# Side-chain replacements in a minibinder to a peptidase C39-like domain-containing protein

Target, a peptidase C39-like domain-containing protein: MSRWKPYNPNPRASNVGDCTVRAISKALNQDWETTYAGLSFMGFSLSDMPSANHVWSAYLRRKGFRRHLVDDHNQDIYTVRDFCEDNPKGTYILAIDGHVVCVQDGYYWDSWDSGNEIPIYYWER

Starting binder: DNLKFLKKLAKFSTGFGEEVIKLIKDGELKDLDDDEIDFLADELDPKTIRRILRALRKAKKKN

The predicted pose of the binder on its target:
Amino acid sequence: MSRWKPYNPNPRASNVGDCTVRAISKALNQDWETTYAGLSFMGFSLSDMPSANHVWSAYLRRKGFRRHLVDDHNQDIYTVRDFCEDNPKGTYILAIDGHVVCVQDGYYWDSWDSGNEIPIYYWER
Amino acid sequence: DNLKFLKKLAKFSTGFGEEVIKLIKDGELKDLDDDEIDFLADELDPKTIRRILRALRKAKKKN
Repeated sequence: MSRWKPYNPNPRASNVGDCTVRAISKALNQDWETTYAGLSFMGFSLSDMPSANHVWSAYLRRKGFRRHLVDDHNQDIYTVRDFCEDNPKGTYILAIDGHVVCVQDGYYWDSWDSGNEIPIYYWER
Repeated sequence: DNLKFLKKLAKFSTGFGEEVIKLIKDGELKDLDDDEIDFLADELDPKTIRRILRALRKAKKKN
């Protein structure tokens, strides 16, 4: 069974480099606009772009998330799909090379099939 | 100790990620704790974090 849930909450259904907004929207079960506004306010408060890592990190910390590294022996081989199989319950935000994806209840919610990507770290609450 | 140094380096460096990797490869920056890694991940993209983790892993194999 596929663990990919196609998901793009962007109101225009466009690909505009909004993977962080997308993943966080699913993780919090809130609309794209609410997430965008929250990230934008955090960026304003920290004097940086909403997409800057320290900005969306601060947003997630305020929402109760904490960052964890993928185990060292898994760093080069452990896929998003593997993560889903190991974590059939809960909400996670995975950071990948150039991408961010939400894993929720054993499925990854993304606008494309990112299942073979290899996360570096994840956020959990 | 390392956290103060890393914060200062990030503030004044034009290539923070590359400088961290160089310091690890040169043996001048070794063990990083969870707070130091968390700070690096705030400042650097995930690709650069992967490179840092690989450099740390290599440095441990040498010892």

All structures and changes in binding described here were predicted by a computational model; none was observed experimentally.

Design 1. The starting binder received D38E, E43F, I49L and R51K. In helix 3, D38 had formed salt bridges with target R61 and R67, and E43 had grazed target H54. In helix 4, I49 had rested on target I120, while R51 had no steady partner. By the model, the design was about as likely to bind as the start, and it was not kept. E38 preserved both bridges, F43 lay against target H54, and L49 reached target I120 and Y121. Lost contacts, including those of binder A41 and P46 with target Y121, may have offset the additions.

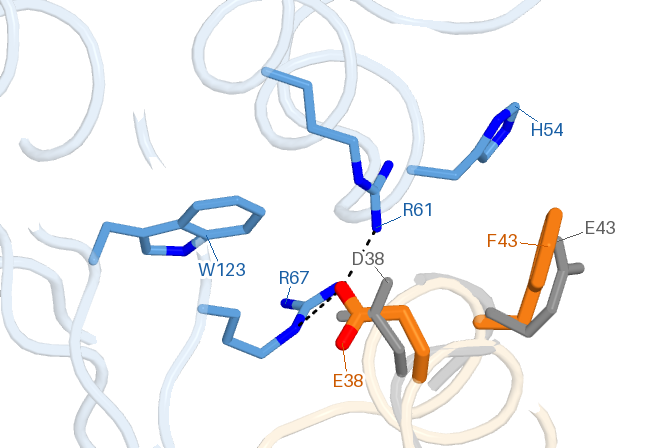
D38E and E43F near target H54, R61 and R67, with old side chains gray, new ones orange and target residues blue. Dashes in these pictures mark polar contacts in a single prediction; some don't hold up in repeat predictions, and the text doesn't count them.

Design 2. L6I, K47I, R50K and R57K were combined. L6, in helix 1, had no steady target contact. In helix 4, K47 had leaned on target D97, R57 had paired with target D72 and D76, and R50 had packed on target I118 and I120 while hydrogen-bonding to the backbone of target Q75, I118 and P119. The modelled likelihood of binding was essentially unchanged, so the start was retained. I47 still touched target D97, and K57 exchanged its bridges for contact with target N74. K50 lost the backbone bonds but bridged to target D76, perhaps compensating.

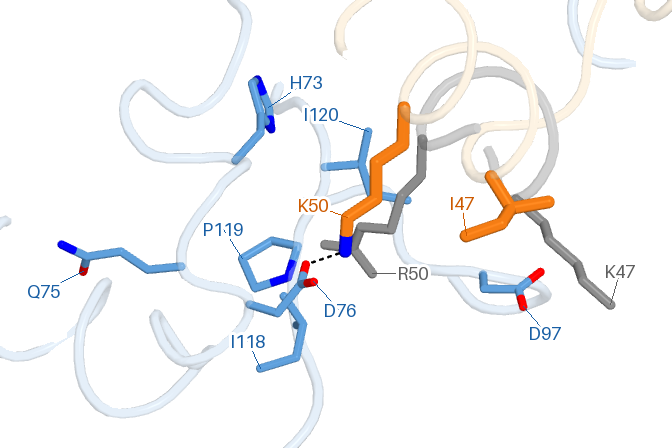
R50K and K47I with target D76, D97 and I120.

Design 3. The replacements were D42T and P46L. D42, in helix 3, had bridged to target R61 and R67, hydrogen-bonded to target S57, and met target H54 through packing and a backbone bond. P46, in helix 4, had sat on target I120 and Y121. The model rated this design far less likely to bind than the start, and gave no reliable placement. Uncharged threonine cannot form those bridges, a plausible cause, although the larger L46 may have contributed.

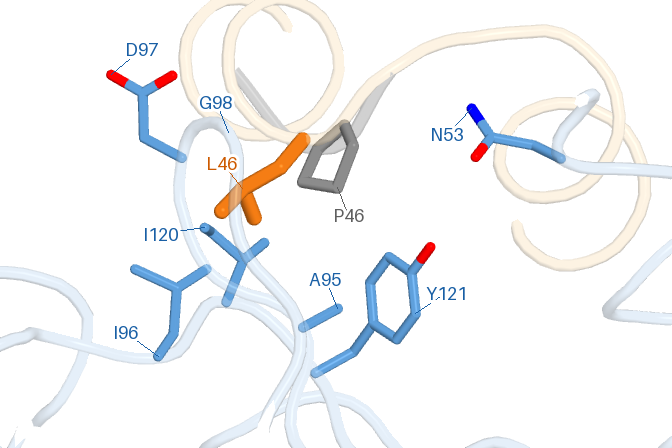
P46L overlaid on the earlier pose, near target I96, I120 and Y121.

Design 4. K47L and R50V altered the binder's contact with target D97 and its backbone bonds to target Q75, I118 and P119, respectively. Binding became far less likely, by the model. L47 still touched target D97, but V50 only packed on target Q75 and I120, and binder D45 lay close to the like-charged target D97. Valine probably lacked the reach and positive charge that arginine and lysine offered this acidic region.

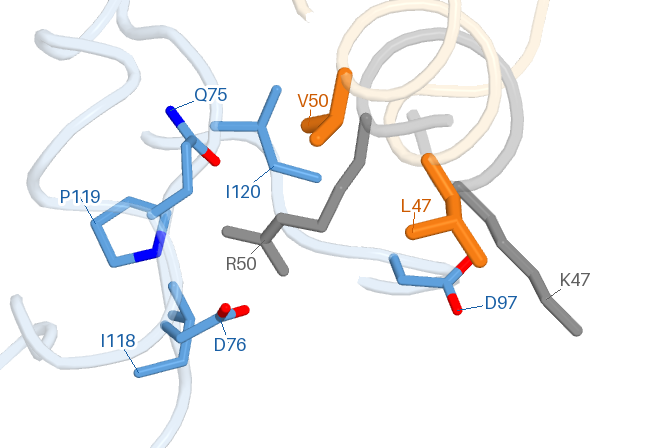
R50V and K47L with target Q75, D97 and I120.

Design 5. D42T was joined by P46E, I49T and R54G. These replaced the aspartate paired with target R61 and R67, two residues resting on target I120, and a helix 4 arginine bridged to target D76. Relative to the start, the model made binding far less likely, and no dependable pose emerged. Lost charge pairs, polar groups on a hydrophobic patch and a helix-weakening glycine could each have been responsible.

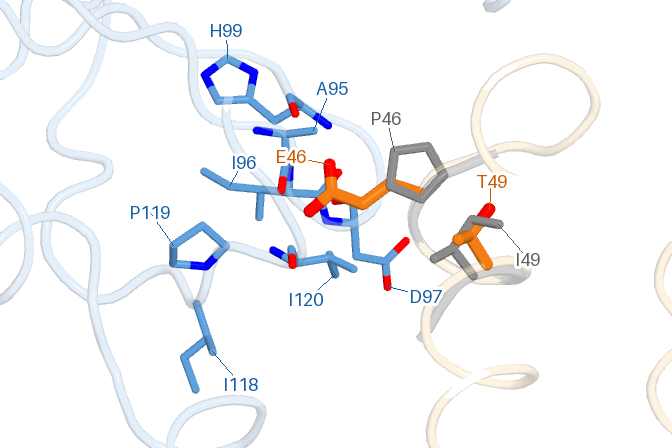
P46E and I49T overlaid on the earlier pose, near target I96, D97 and I120.

Design 6. This design carried D38N, A41I, R54N and R57T. D38 had paired with target R61 and R67, A41 in helix 3 had nestled against target R67 and Y121, and R54 and R57 had engaged the target's D72–D76 loop. It was far less likely to bind than the start, according to the model, which could not place it confidently. Neutralizing three bridging residues probably hurt, and isoleucine may have crowded the alanine's site.

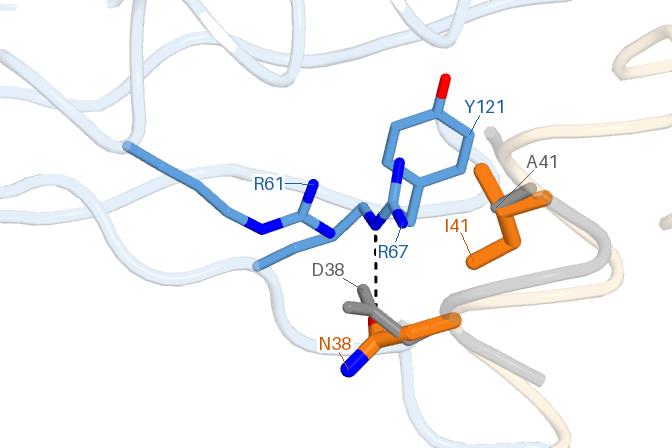
A41I and D38N with target R61, R67 and Y121.

Design 7. A41W changed the alanine against target R67 and Y121, and R57Q the arginine paired with target D72 and D76. The predicted chance of binding fell far below that of the start, leaving no trustworthy pose. Tryptophan was probably too bulky for the site, but its effect was not separated from the lost charge.

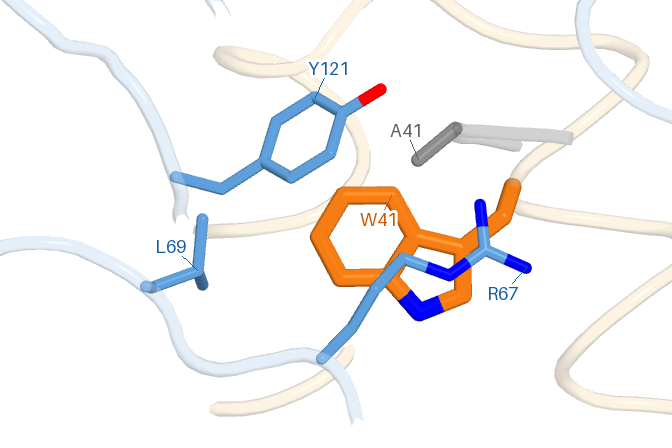
A41W with target R67, L69 and Y121.

Design 8. E43D and K47I replaced residues that had brushed target H54 and leaned on target D97, respectively. By the model, this design was less likely to bind, and the start remained the best design so far. D43 had no steady partner, while I47 still touched target D97. These small contact changes did not explain the decline, especially as design 2 had tolerated K47I.

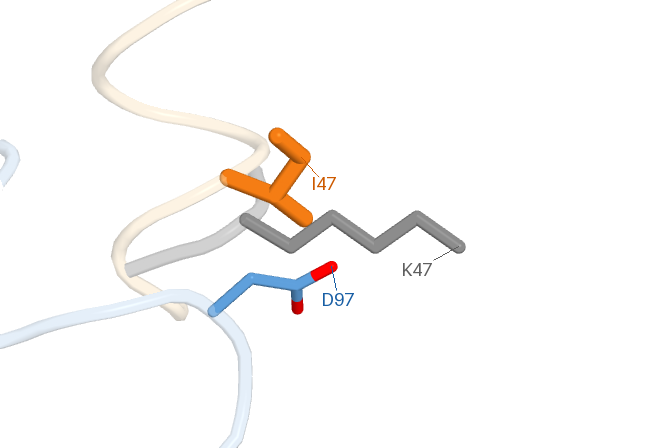
K47I beside target D97.

Design 9. L44A, R50A, L53I and R57Y were made together. The backbone of loop residue L44 had bonded to target N53, and L53 in helix 4 had packed on target L69. R50 had bonded to the target backbone, and R57 had paired with target D72 and D76. The model judged binding far less likely than for the start. A44 and I53 kept their contacts, but A50 touched only target I120, Y57 merely packed on target D72, and binder R54 lost its bridge. Helix 4 had apparently lost its polar hold on the acidic loop.

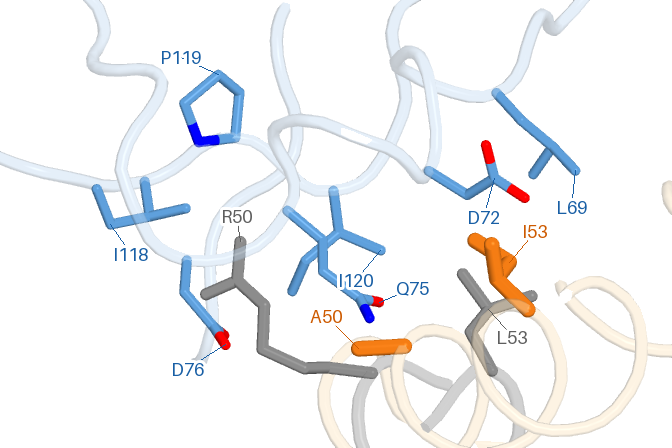
R50A and L53I with target L69, D76 and I120.

Design 10. The replacements were A41D, L44E, I49E and R54A. The old residues had contacted, in order, target R67 and Y121, N53, I120, and D76. This design was far less likely to bind than the start, by the model, and had no credible placement. Burying carboxylates where nonpolar side chains had been was probably costly, as may have been losing the bridge to target D76.

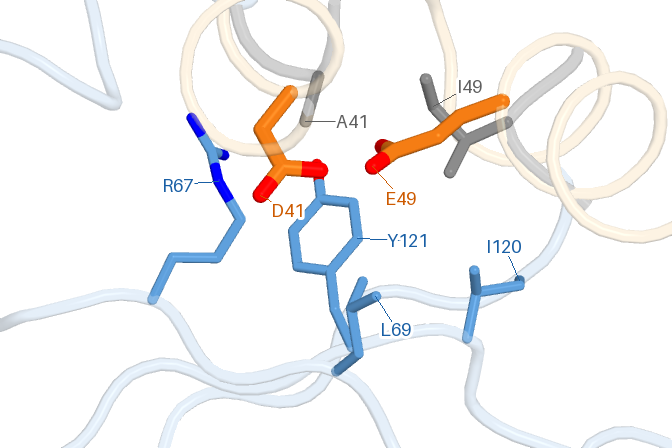
A41D and I49E overlaid on the earlier pose, near target R67, I120 and Y121.

Design 11. I37M in helix 3 and L53Q in helix 4 replaced two residues that had packed on target L69. The model found the design more likely to bind than the start, and it became the best design so far. Both new residues still touched target L69, and Q53 added a hydrogen bond to the backbone of target V70. Binder R50 traded its earlier backbone bonds for bridges to target D72 and D76. Glutamine may have suited the edge of this hydrophobic patch by both packing and bonding, although neither replacement was tested alone.

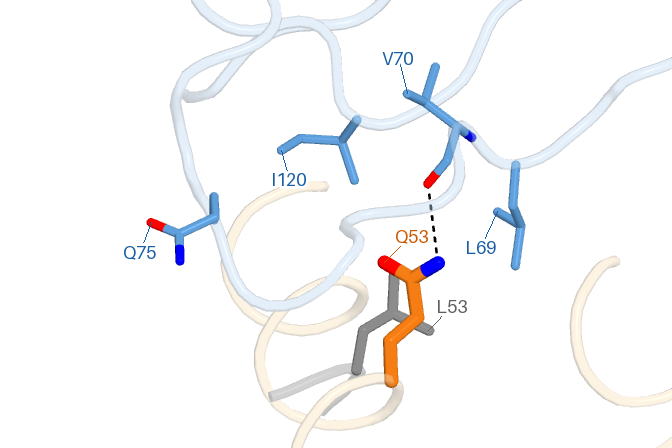
L53Q with target L69, V70 and Q75.

Design 12. G15N, P46A, K47I and R54K were added to design 11. There, loop residue G15 had no steady target contact, P46 had touched target I96, I120 and Y121, K47 had touched target D97, and R54 had bridged to target D72 and D76. Binding was more likely than for design 11, by the model, making this the best design so far. N15 stayed out of contact, A46 sat on target A95 and I120, and I47 reached target I120 as well as D97. K54 kept the bridge to target D76 and made a backbone hydrogen bond with target D72, while binder D45 no longer crowded target D97. The group may have seated helix 4 better, but no single replacement could be credited.

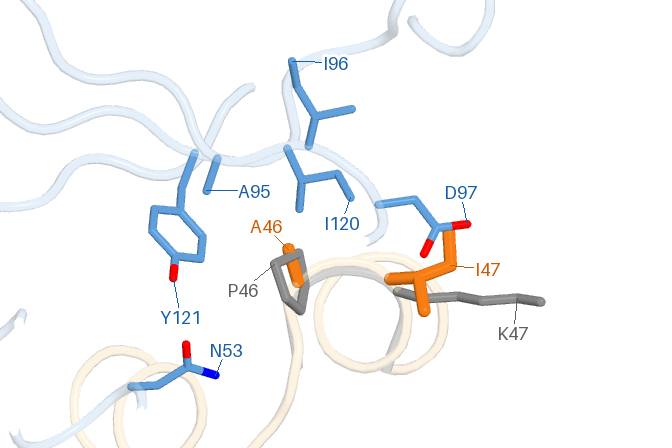
P46A and K47I with target A95, D97 and I120.

Design 13. D42M and R50A were introduced into design 12. D42 had engaged target H54, S57, R61 and R67. R50 had bonded to the backbone of target V70 and P119, packed on target D72 and I120, and bridged to target D76. The model put the likelihood of binding far below that of design 12 and found no reliable pose. Both helices had lost a charged anchor, the probable cause.

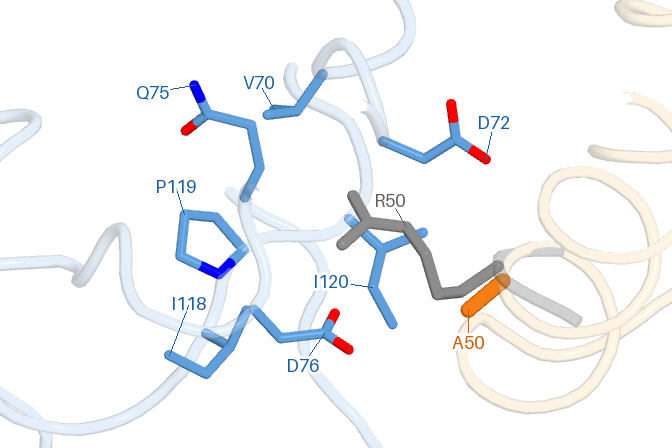
R50A overlaid on the earlier pose, near target V70, D76 and P119.

Design 14. E43Q and A46F replaced a residue skimming target H54 and the alanine on target A95 and I120. Compared with design 12, the result was far less likely to bind, by the model. Q43 had no steady partner. F46 spread across target A95–G98, I120 and Y121, but binder I47 lost target I120 and binder R50 lost target V70 and D72. Despite its many contacts, the ring may have displaced helix 4.

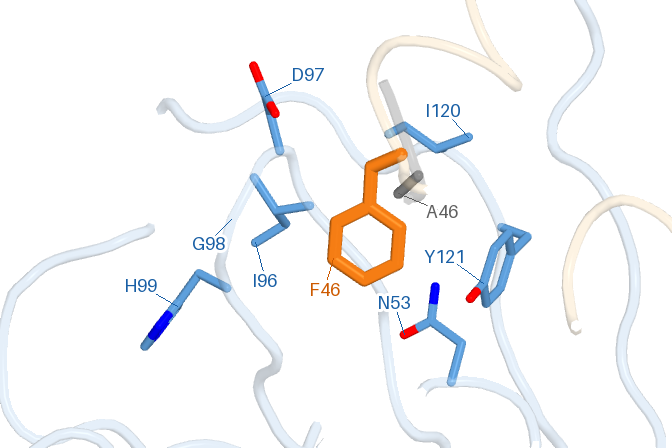
A46F with target I96, D97, I120 and Y121.

Design 15. D42L, E43Y, D45Q and A46M were combined. D42 had bridged to target R61 and R67, E43 and loop residue D45 had lightly touched target H54 and N53, and A46 had rested on target A95 and I120. The model considered binding far less likely than for design 12 and could not settle on a pose. Removing the aspartate at binder position 42 and enlarging position 46 were again the likeliest causes.

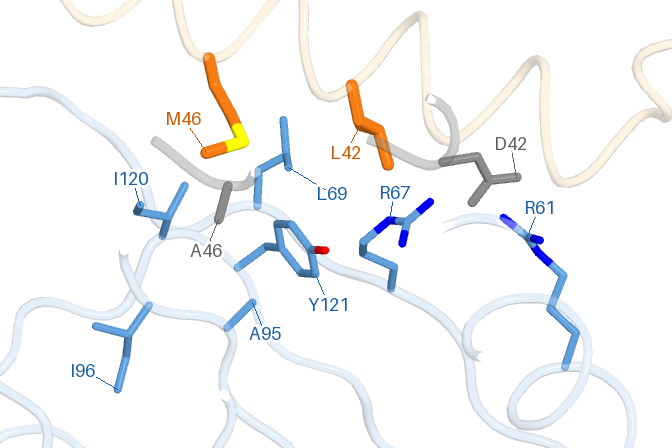
D42L and A46M overlaid on the earlier pose, near target R61, R67 and I120.

Design 16. R50A was paired with R57P. R50 had linked target V70, D72, D76, P119 and I120, while R57 had bridged to target D71 and D72 and hydrogen-bonded to target H73. By the model, this design was far less likely to bind than design 12. A50 retained only target I120, and P57 had no steady contact. New links from binder Q53 to target Q75 and binder K58 to target D72 evidently did not compensate, and proline may also have distorted the helix.

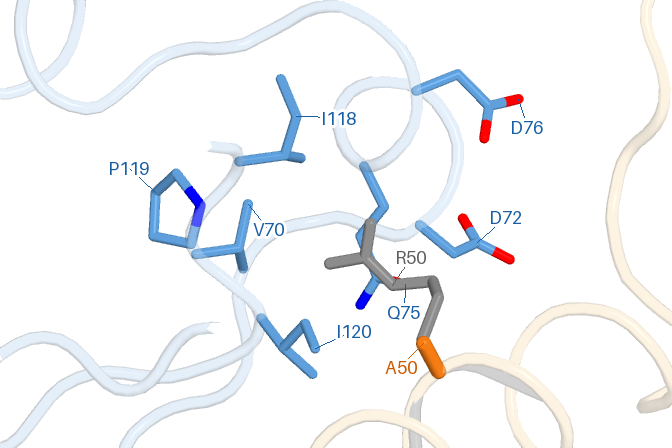
R50A with target V70, D76, P119 and I120.

The best design overall was design 12, carrying G15N, I37M, P46A, K47I, L53Q and R54K. By the model, it was far more likely to bind than the start, and its interface was predicted with confidence.

Final binder: DNLKFLKKLAKFSTNFGEEVIKLIKDGELKDLDDDEMDFLADELDAITIRRIQKALRKAKKKN

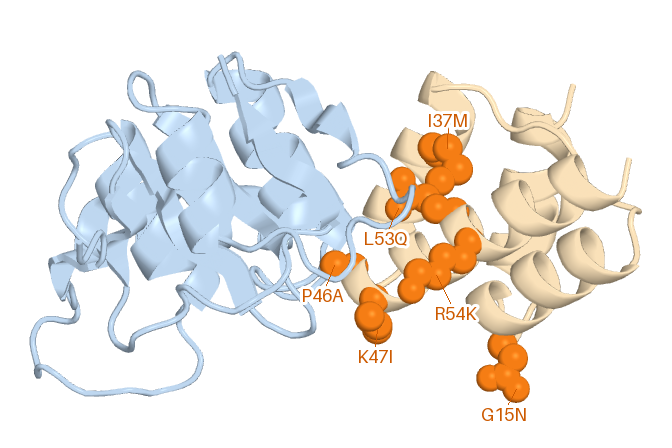
The final complex, with the target pale blue, the binder pale orange and side chains differing from the start as orange spheres.

The predictions favored a binder that met this target with two oppositely charged patches and close packing between them, although every inference rested on combined replacements. Helix 3 needed acids facing target R61 and R67: aspartate or glutamate at binder position 38, and aspartate at 42, which was never replaced without loss of the pose. Helix 4 did best with long, positive side chains at 50, 54 and 57, facing the acidic loop of target D71, D72 and D76. Between these patches, the favored arrangement had alanine at binder positions 41 and 46, aliphatic residues at 47 and 49 against target I120, methionine at 37 on target L69, and glutamine at 53 bonding to the backbone of target V70. The predictions argued against neutralizing the charged anchors, shortening binder R50, and putting bulky or acidic side chains at 41 or 46.